How does a nanobody grip a site made largely of helix, where alanine, valine, leucine and methionine lie among polar and charged side chains? Covering nonpolar surface is favorable, but polar groups that give up water need new partners. The target here is a flavin reductase from Micromonospora, possibly just one domain of it.

Target sequence: MSRPRRVETPYPDPGTPEAHVPRRPGWECAGCGLDWPCLDRRRRLLAEYAGNRIALAVLLASYMMDALAERPDLPAAGLRTRFLSWLPRRF

Starting nanobody: EVQLVESGGGLVQTGGSLRLSCTASGSILGFNYMGWYRQVPGTQYELVAGITSGGRTDYEDSVKGRFTISRDNAKNTLYLQMNSLKPEDTGMYYCAGYNAAKRKVSWGQGTQVTVSS

Modelled complex:
């Protein structure tokens, strides 16, 4: 934390056009325009959190709760599937 | 950094109840989101219940109506009331929190819940 001002996060460096971060409040991917988390973001998150799956699950659940509040026009079950269903959970 | 310690697990018969507690070493006000996760034997972790700082809750479908999450900011404690327990609820239960300002996730070492038939 002491060297650069960059946070330790799955987000790429600011200013890259390939930054697959969520735009709020719509929750589309800034990098590709698809629903966030997009496929590219999912792959990178799984790799980055490979030894730390509970941390990934908590992060995505926190974002899901934000999206539920910011997109009340979308079905809650759909948002839950979108944020959580791709996470490793069972057998 | 804030440490989380779970307690309240144990052996209980089907249909029974347990209340899990998660006590923080410091203030939980910095956690925008807190949740309970369980590790079912042979699997990765799954979300059981979550709660935001504003009190909005979310539950896994299999526990809706049986489990209740709550947080007590004054006691720096997160709770999970588990009623009508089933053998499928057996697992190691972890308390976790996300601090959005610090972009940091914290979690405890877990408490075992075993539900016998």
């Amino acid at each position: 934390m002491s060297r650069p001002r960059r946070v330790e996060t799955p987000y790429p460096d600011p200013g890259t056009p390939e930054a697959h971060v969520p735009r709020r409040p719509g929750w589309e991917c800034a990098g590709c325009g698809l629903d966030w988390p997009c496929l590219d973001r999912r792959r990178r998150l799984l790799a980055e959190y490979a030894g730390n799956r509970i941390a990934l699950a908590v992060l995505l659940a926190s974002y899901m709760m934000d999206a539920l509040a910011e997109r009340p026009d979308l079905p809650a079950a759909g948002l839950r599937t979108r944020f959580l269903s791709w996470l490793p959970r069972r057998f | 950094e804030v440490q989380l310690v779970e307690s309240g697990g144990g052996l209980v018969q089907t249909g029974g109840s347990l209340r899990l507690s998660c006590t923080a070493s410091g203030s939980i006000l910095g956690f925008n989101y807190m949740g309970w996760y369980r590790q079912v034997p042979g699997t990765q972790y799954e979300l059981v219940a979550g709660i935001t700082s504003g009190g909005r809750t979310d539950y896994e479908d299999s526990v809706k109506g049986r489990f209740t999450i709550s947080r007590d900011n004054a006691k720096n404690t997160l709770y999970l009331q588990m009623n009508s327990l089933k053998p499928e609820d057996t697992g190691m239960y972890y308390c976790a929190g996300y601090n959005a300002a610090k972009r940091k996730v914290s979690w405890g070492q877990g408490t075992q819940v075993t539900v016998s038939s």

Every structure here is computed, and every verdict on binding comes from a predicted score rather than a measurement. Both chains are numbered sequentially, with no antibody scheme. Substitutions are always in the binder, and each variant is compared with its parent, the best design so far.

## Positions 97 and 105

What do G97→K and V105→P do in CDR3? The variant scores far below the parent. K97 grazes target V58 as glycine did, and P105 still meets target A55 and V58, but the pose shifts. Binder L47 gains contacts while Y33, R56 and W107 each lose one. Either added bulk or proline's constrained backbone could be responsible.

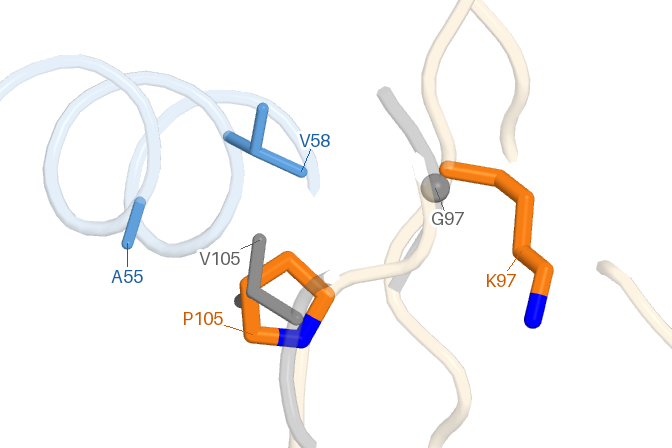
V105→P and G97→K beside target A55 and V58, with old side chains gray, new ones orange and target residues blue. These views use one predicted model apiece and draw its polar contacts as dashes; the description keeps to bonds found in a majority of the models.

## Positions 56 and 98

How do the conservative substitutions R56→K and Y98→F fare? The predicted effect is negative. In CDR2, R56 rests on target M65 and A69, which lysine only brushes. F98 keeps tyrosine's contacts with target L59 and S62. Looser packing or the missing hydroxyl may matter, but the pair cannot be separated.

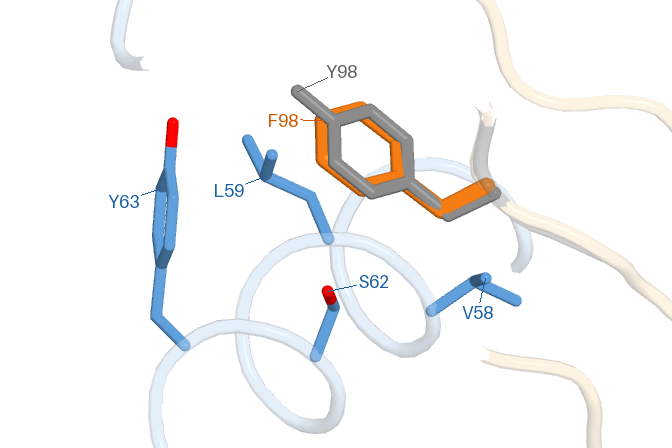
Y98→F with target V58, L59, S62 and Y63.

## Position 99

Does N99→D in CDR3 matter? Predicted affinity is essentially unchanged. Neither residue holds a steady contact with the target, so the new charge presumably has little to act on.

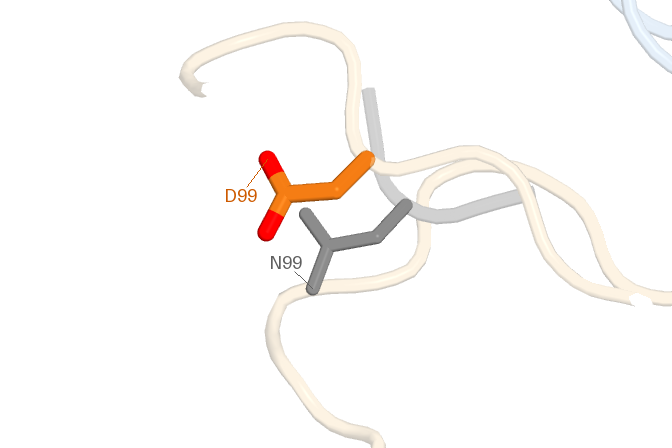
N99→D, with no target residue close enough to draw.

## Position 58

What follows from D58→G in CDR2? Predicted affinity decreases sharply, and the binder can no longer be placed reliably. Aspartate packs against target M64 and M65 and forms a salt bridge with target R80. Glycine offers neither side-chain packing nor charge, which suggests that D58 is an anchor.

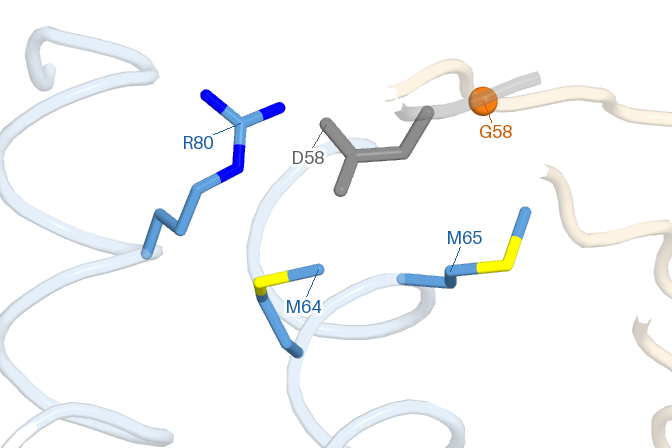
D58→G with target M64, M65 and R80.

## Positions 59 and 105

What if Y59→L in CDR2 accompanies V105→P? This is a much poorer predicted binder, with no dependable pose. Y59 only skims target R80, whereas V105 sits against target A55 and V58. Both variants containing P105 fall heavily, casting suspicion on proline without isolating it.

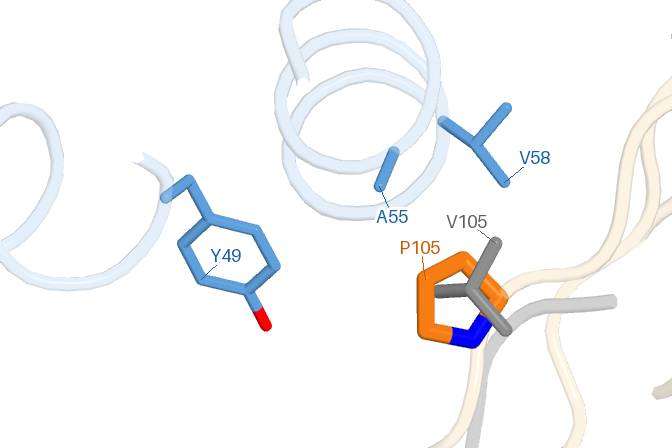
V105→P with target Y49, A55 and V58.

## Positions 52 and 57

How does CDR2 respond to T52→Y and T57→K? The variant is far inferior by the score, and its placement is uncertain. In the parent, T52 lies against target M65 and T57 just reaches it. Two larger side chains may crowd that methionine.

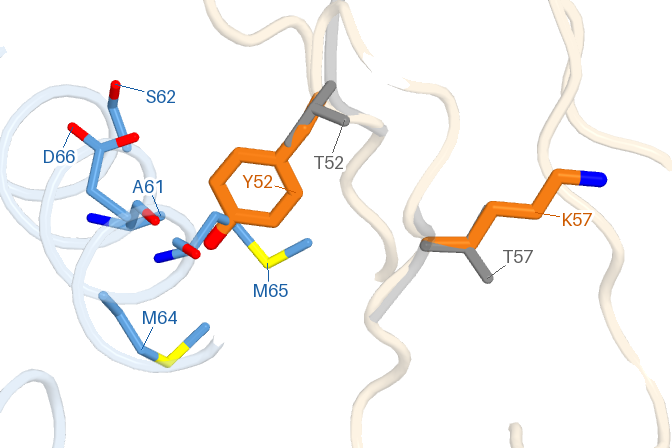
T52→Y and T57→K, laid onto the parent's pose, with target A61, S62, M64, M65 and D66.

## Positions 96 and 103

What comes of A96→M and R103→Y in CDR3? The predicted effect is strongly negative, and no trustworthy pose emerges. A96 fits against target V58, while R103 lightly touches target V7, T9 and Y11. Methionine may overfill alanine's space, though the tyrosine could also be at fault.

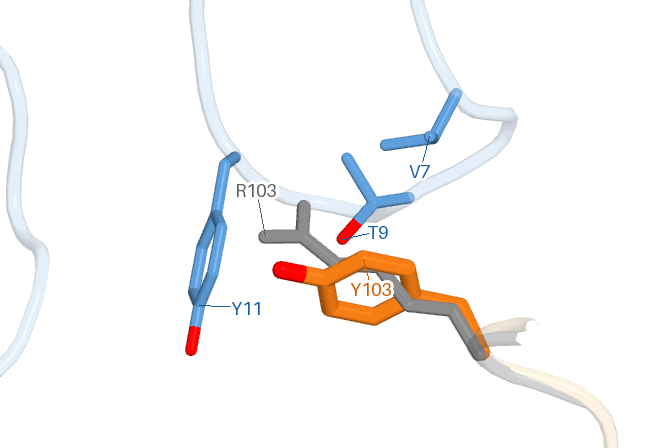
R103→Y, laid onto the parent's pose, with target V7, T9 and Y11.

## Positions 98 and 103

Where do Y98→M and R103→N leave the design? It scores far below the parent. Yet M98 still meets target L59 and S62, N103 hydrogen-bonds to target T9, binder N32 bonds to target S62, and binder K104 pairs with target E8. These contacts do not explain the drop; losing the aromatic ring at 98 is one possibility.

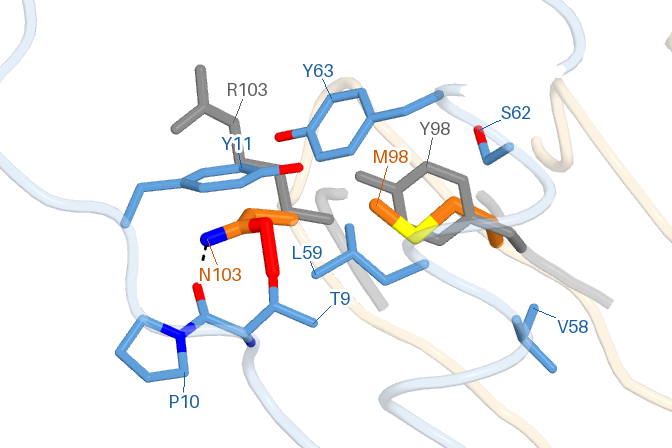
R103→N and Y98→M with target T9, P10, Y11, V58, L59, S62 and Y63.

## Position 52

What does T52→P do alone? Predicted affinity decreases greatly. Proline still touches target M65, and binder L47 gains a backbone hydrogen bond to target R80, but binder R56 loses its packing on M65. Proline may distort CDR2, a loop whose local fit seems to matter.

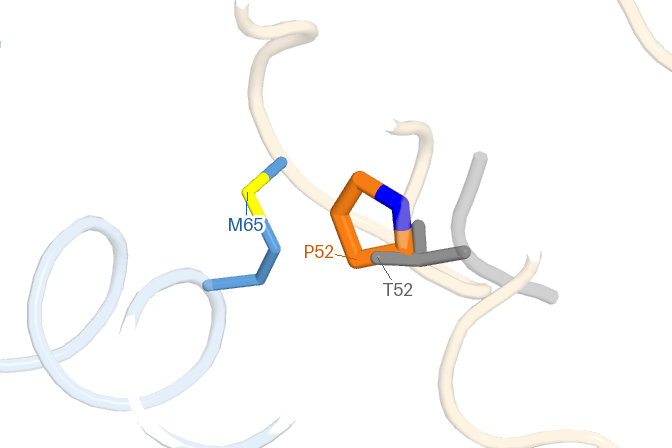
T52→P beside target M65.

## Position 98

What is the effect of Y98→I? The result is a far poorer predicted binder, without a credible pose. Tyrosine lays a flat ring against target L59 and S62, which short, branched isoleucine probably cannot imitate. Since phenylalanine and methionine also appear in lower-scoring variants, hydrophobicity alone seems insufficient.

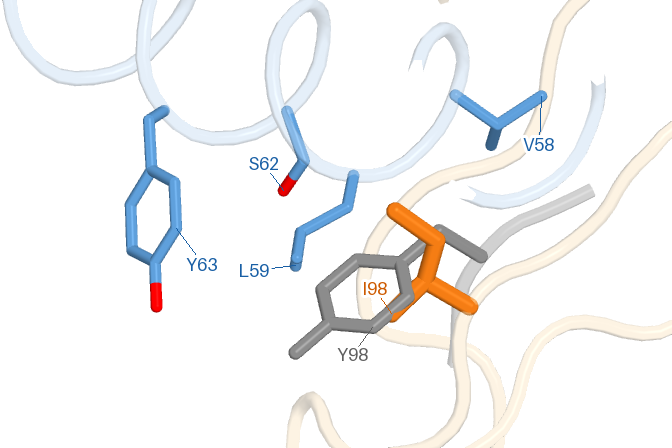
Y98→I with target V58, L59, S62 and Y63.

## Positions 33 and 104

How do Y33→F in CDR1 and K104→S in CDR3 perform? The variant scores above the parent and replaces it. F33 keeps tyrosine's packing on target V58, A61, S62 and M65. S104 meets target R6, where lysine had no steady contact. Binder Y37 also gains a hydrogen bond to the backbone of target A57, and binder D58 reaches target L68. Removing a positive charge near an arginine may help, but neither substitution is tested alone.

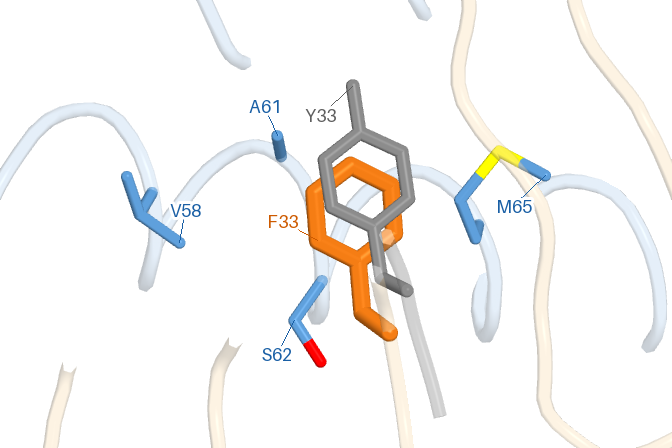
Y33→F with target V58, A61, S62 and M65.

## Positions 59 and 96

What happens with Y59→S and A96→G? The score holds about level, and the parent stays. S59 gives up a marginal contact with target R80, and G96 scarcely reaches target V58. New framework packing, of Y45 and Y94 on target I54 and L47 on target A61, may compensate.

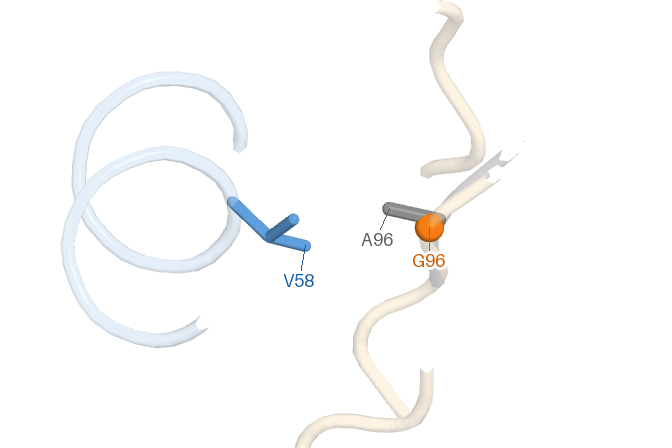
A96→G beside target V58.

## Position 56

Does R56→T make a difference? The predicted effect is neutral. Threonine only grazes target M65 and A69, where arginine packed on A69, and binder R103 loses a backbone hydrogen bond with target T9. Arginine appears dispensable, hinting that Y98→F carried the earlier loss alongside R56→K.

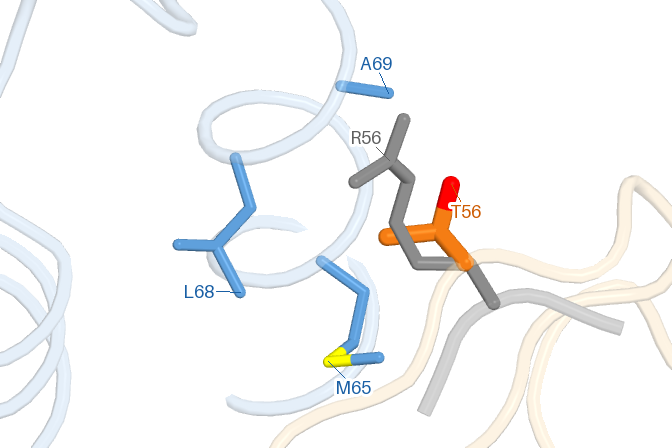
R56→T with target M65, L68 and A69.

## Positions 57 and 97

What results from T57→E and G97→I? Predicted affinity decreases steeply. E57 brushes target M65 as threonine did, while I97 loses glycine's light touch on target V58. Binder R103 and V105 lose their backbone hydrogen bonds to target T9 and V7. A side chain at 97 may disturb CDR3, consistent with the G97→K variant, though neither case isolates it.

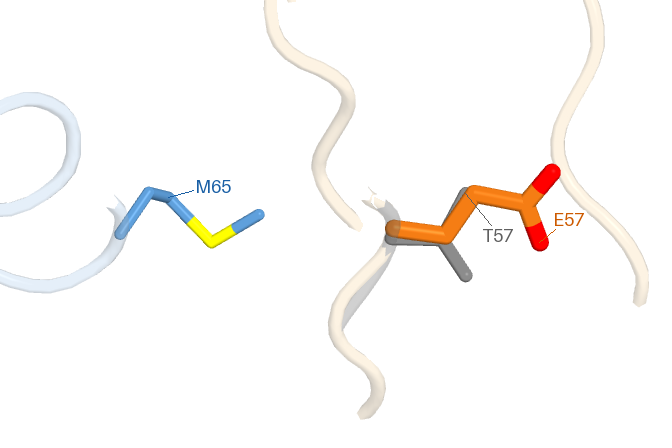
T57→E beside target M65.

## Positions 105 and 106

How does CDR3 take V105→Y and S106→I? The variant is much inferior by the score, with no reliable pose. In the parent, V105 pairs its backbone with target V7 and nestles among target T9, A55 and V58; S106 skims target R5 and R6. Extra bulk plausibly pries this strand pairing apart.

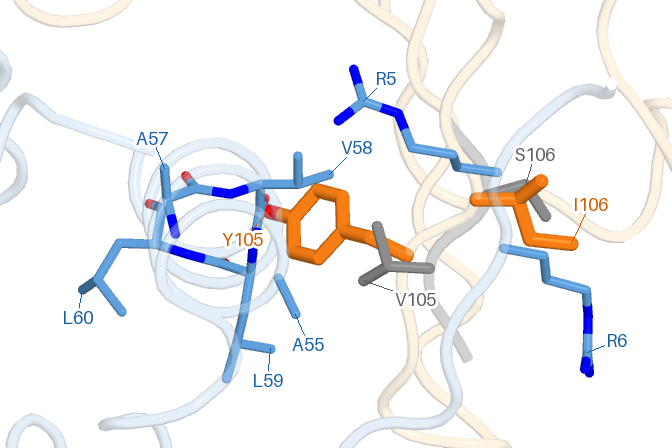
V105→Y and S106→I, laid onto the parent's pose, with target R5, R6, A55, A57, V58, L59 and L60.

## Position 33

What does F33→S bring? It gives a better predicted binder, which becomes the parent. The ring's packing on target V58, A61, S62 and M65 gives way to a hydrogen bond with S62. Binder Y37 trades its bond to target A57 for packing on A61. Binder Q44 meets target L87 and takes over from Y45 in bonding to the backbone of target R89. A polar partner for S62 may suit this spot better than a ring.

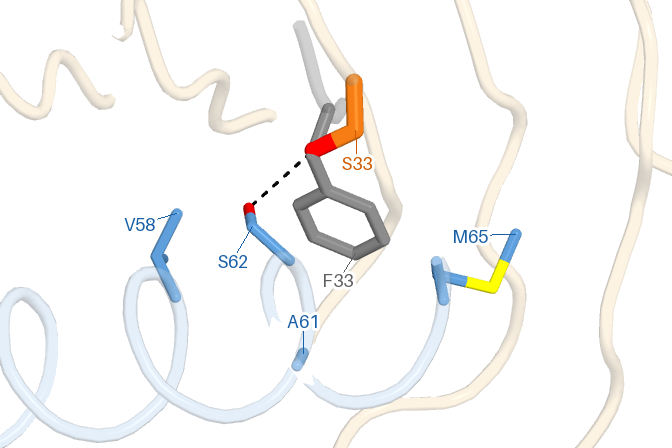
F33→S with target V58, A61, S62 and M65.

## Positions 33 and 56

And S33→Q together with R56→I? Predicted affinity barely moves, so the parent is kept. Q33 packs on target S62 and hydrogen-bonds to target D66, I56 preserves the contact with target A69, and binder Y98 reaches target Y63. One polar contact seems able to replace another at 33.

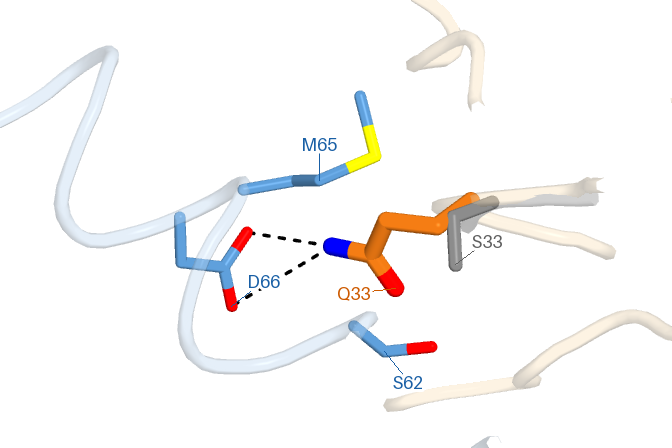
S33→Q with target S62, M65 and D66.

## Positions 104 and 106

What about S104→G and S106→A? The variant scores about even with the parent and is not adopted. G104 trades packing on target R6 for glancing contacts with R6, V7 and E8, while A106 skims target R5 and R6 as serine did. Neither hydroxyl appears essential.

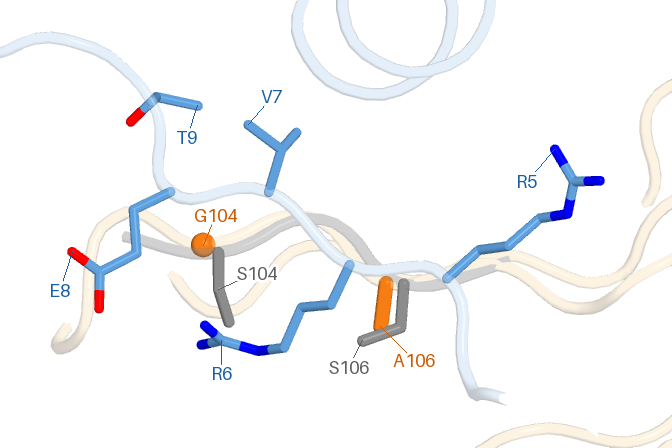
S104→G and S106→A with target R5, R6, V7, E8 and T9.

## What the target wants

The best design overall carries Y33→S and K104→S. It scores far above the start, and its interface is predicted with confidence.

Final nanobody: EVQLVESGGGLVQTGGSLRLSCTASGSILGFNSMGWYRQVPGTQYELVAGITSGGRTDYEDSVKGRFTISRDNAKNTLYLQMNSLKPEDTGMYYCAGYNAAKRSVSWGQGTQVTVSS

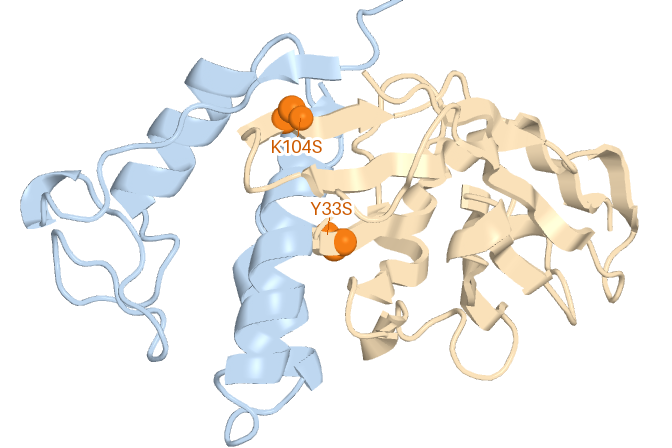
The final complex, with the target pale blue, the binder pale orange and side chains that differ from the start as orange spheres.

The predictions favor aspartate at binder position 58, against target M64, M65 and R80, and tyrosine at 98, against target L59 and S62. They favor a polar hydrogen-bonding residue at 33 and, less certainly, threonine at 52, valine at 105 and small residues at 96, 97 and 104. Binder R103, V105 and W107 pair through their backbones with the target's N-terminal segment. Framework Y37, Y45, L47 and W107 cover nonpolar helical surface, though they are never varied. Positions 56 and 99 tolerate some change.

The predictions argue against removing the side chain at 58, proline at 52 and isoleucine at 98. Paired substitutions also caution against proline at 105 and added bulk at 52, 57, 96, 97 or 105.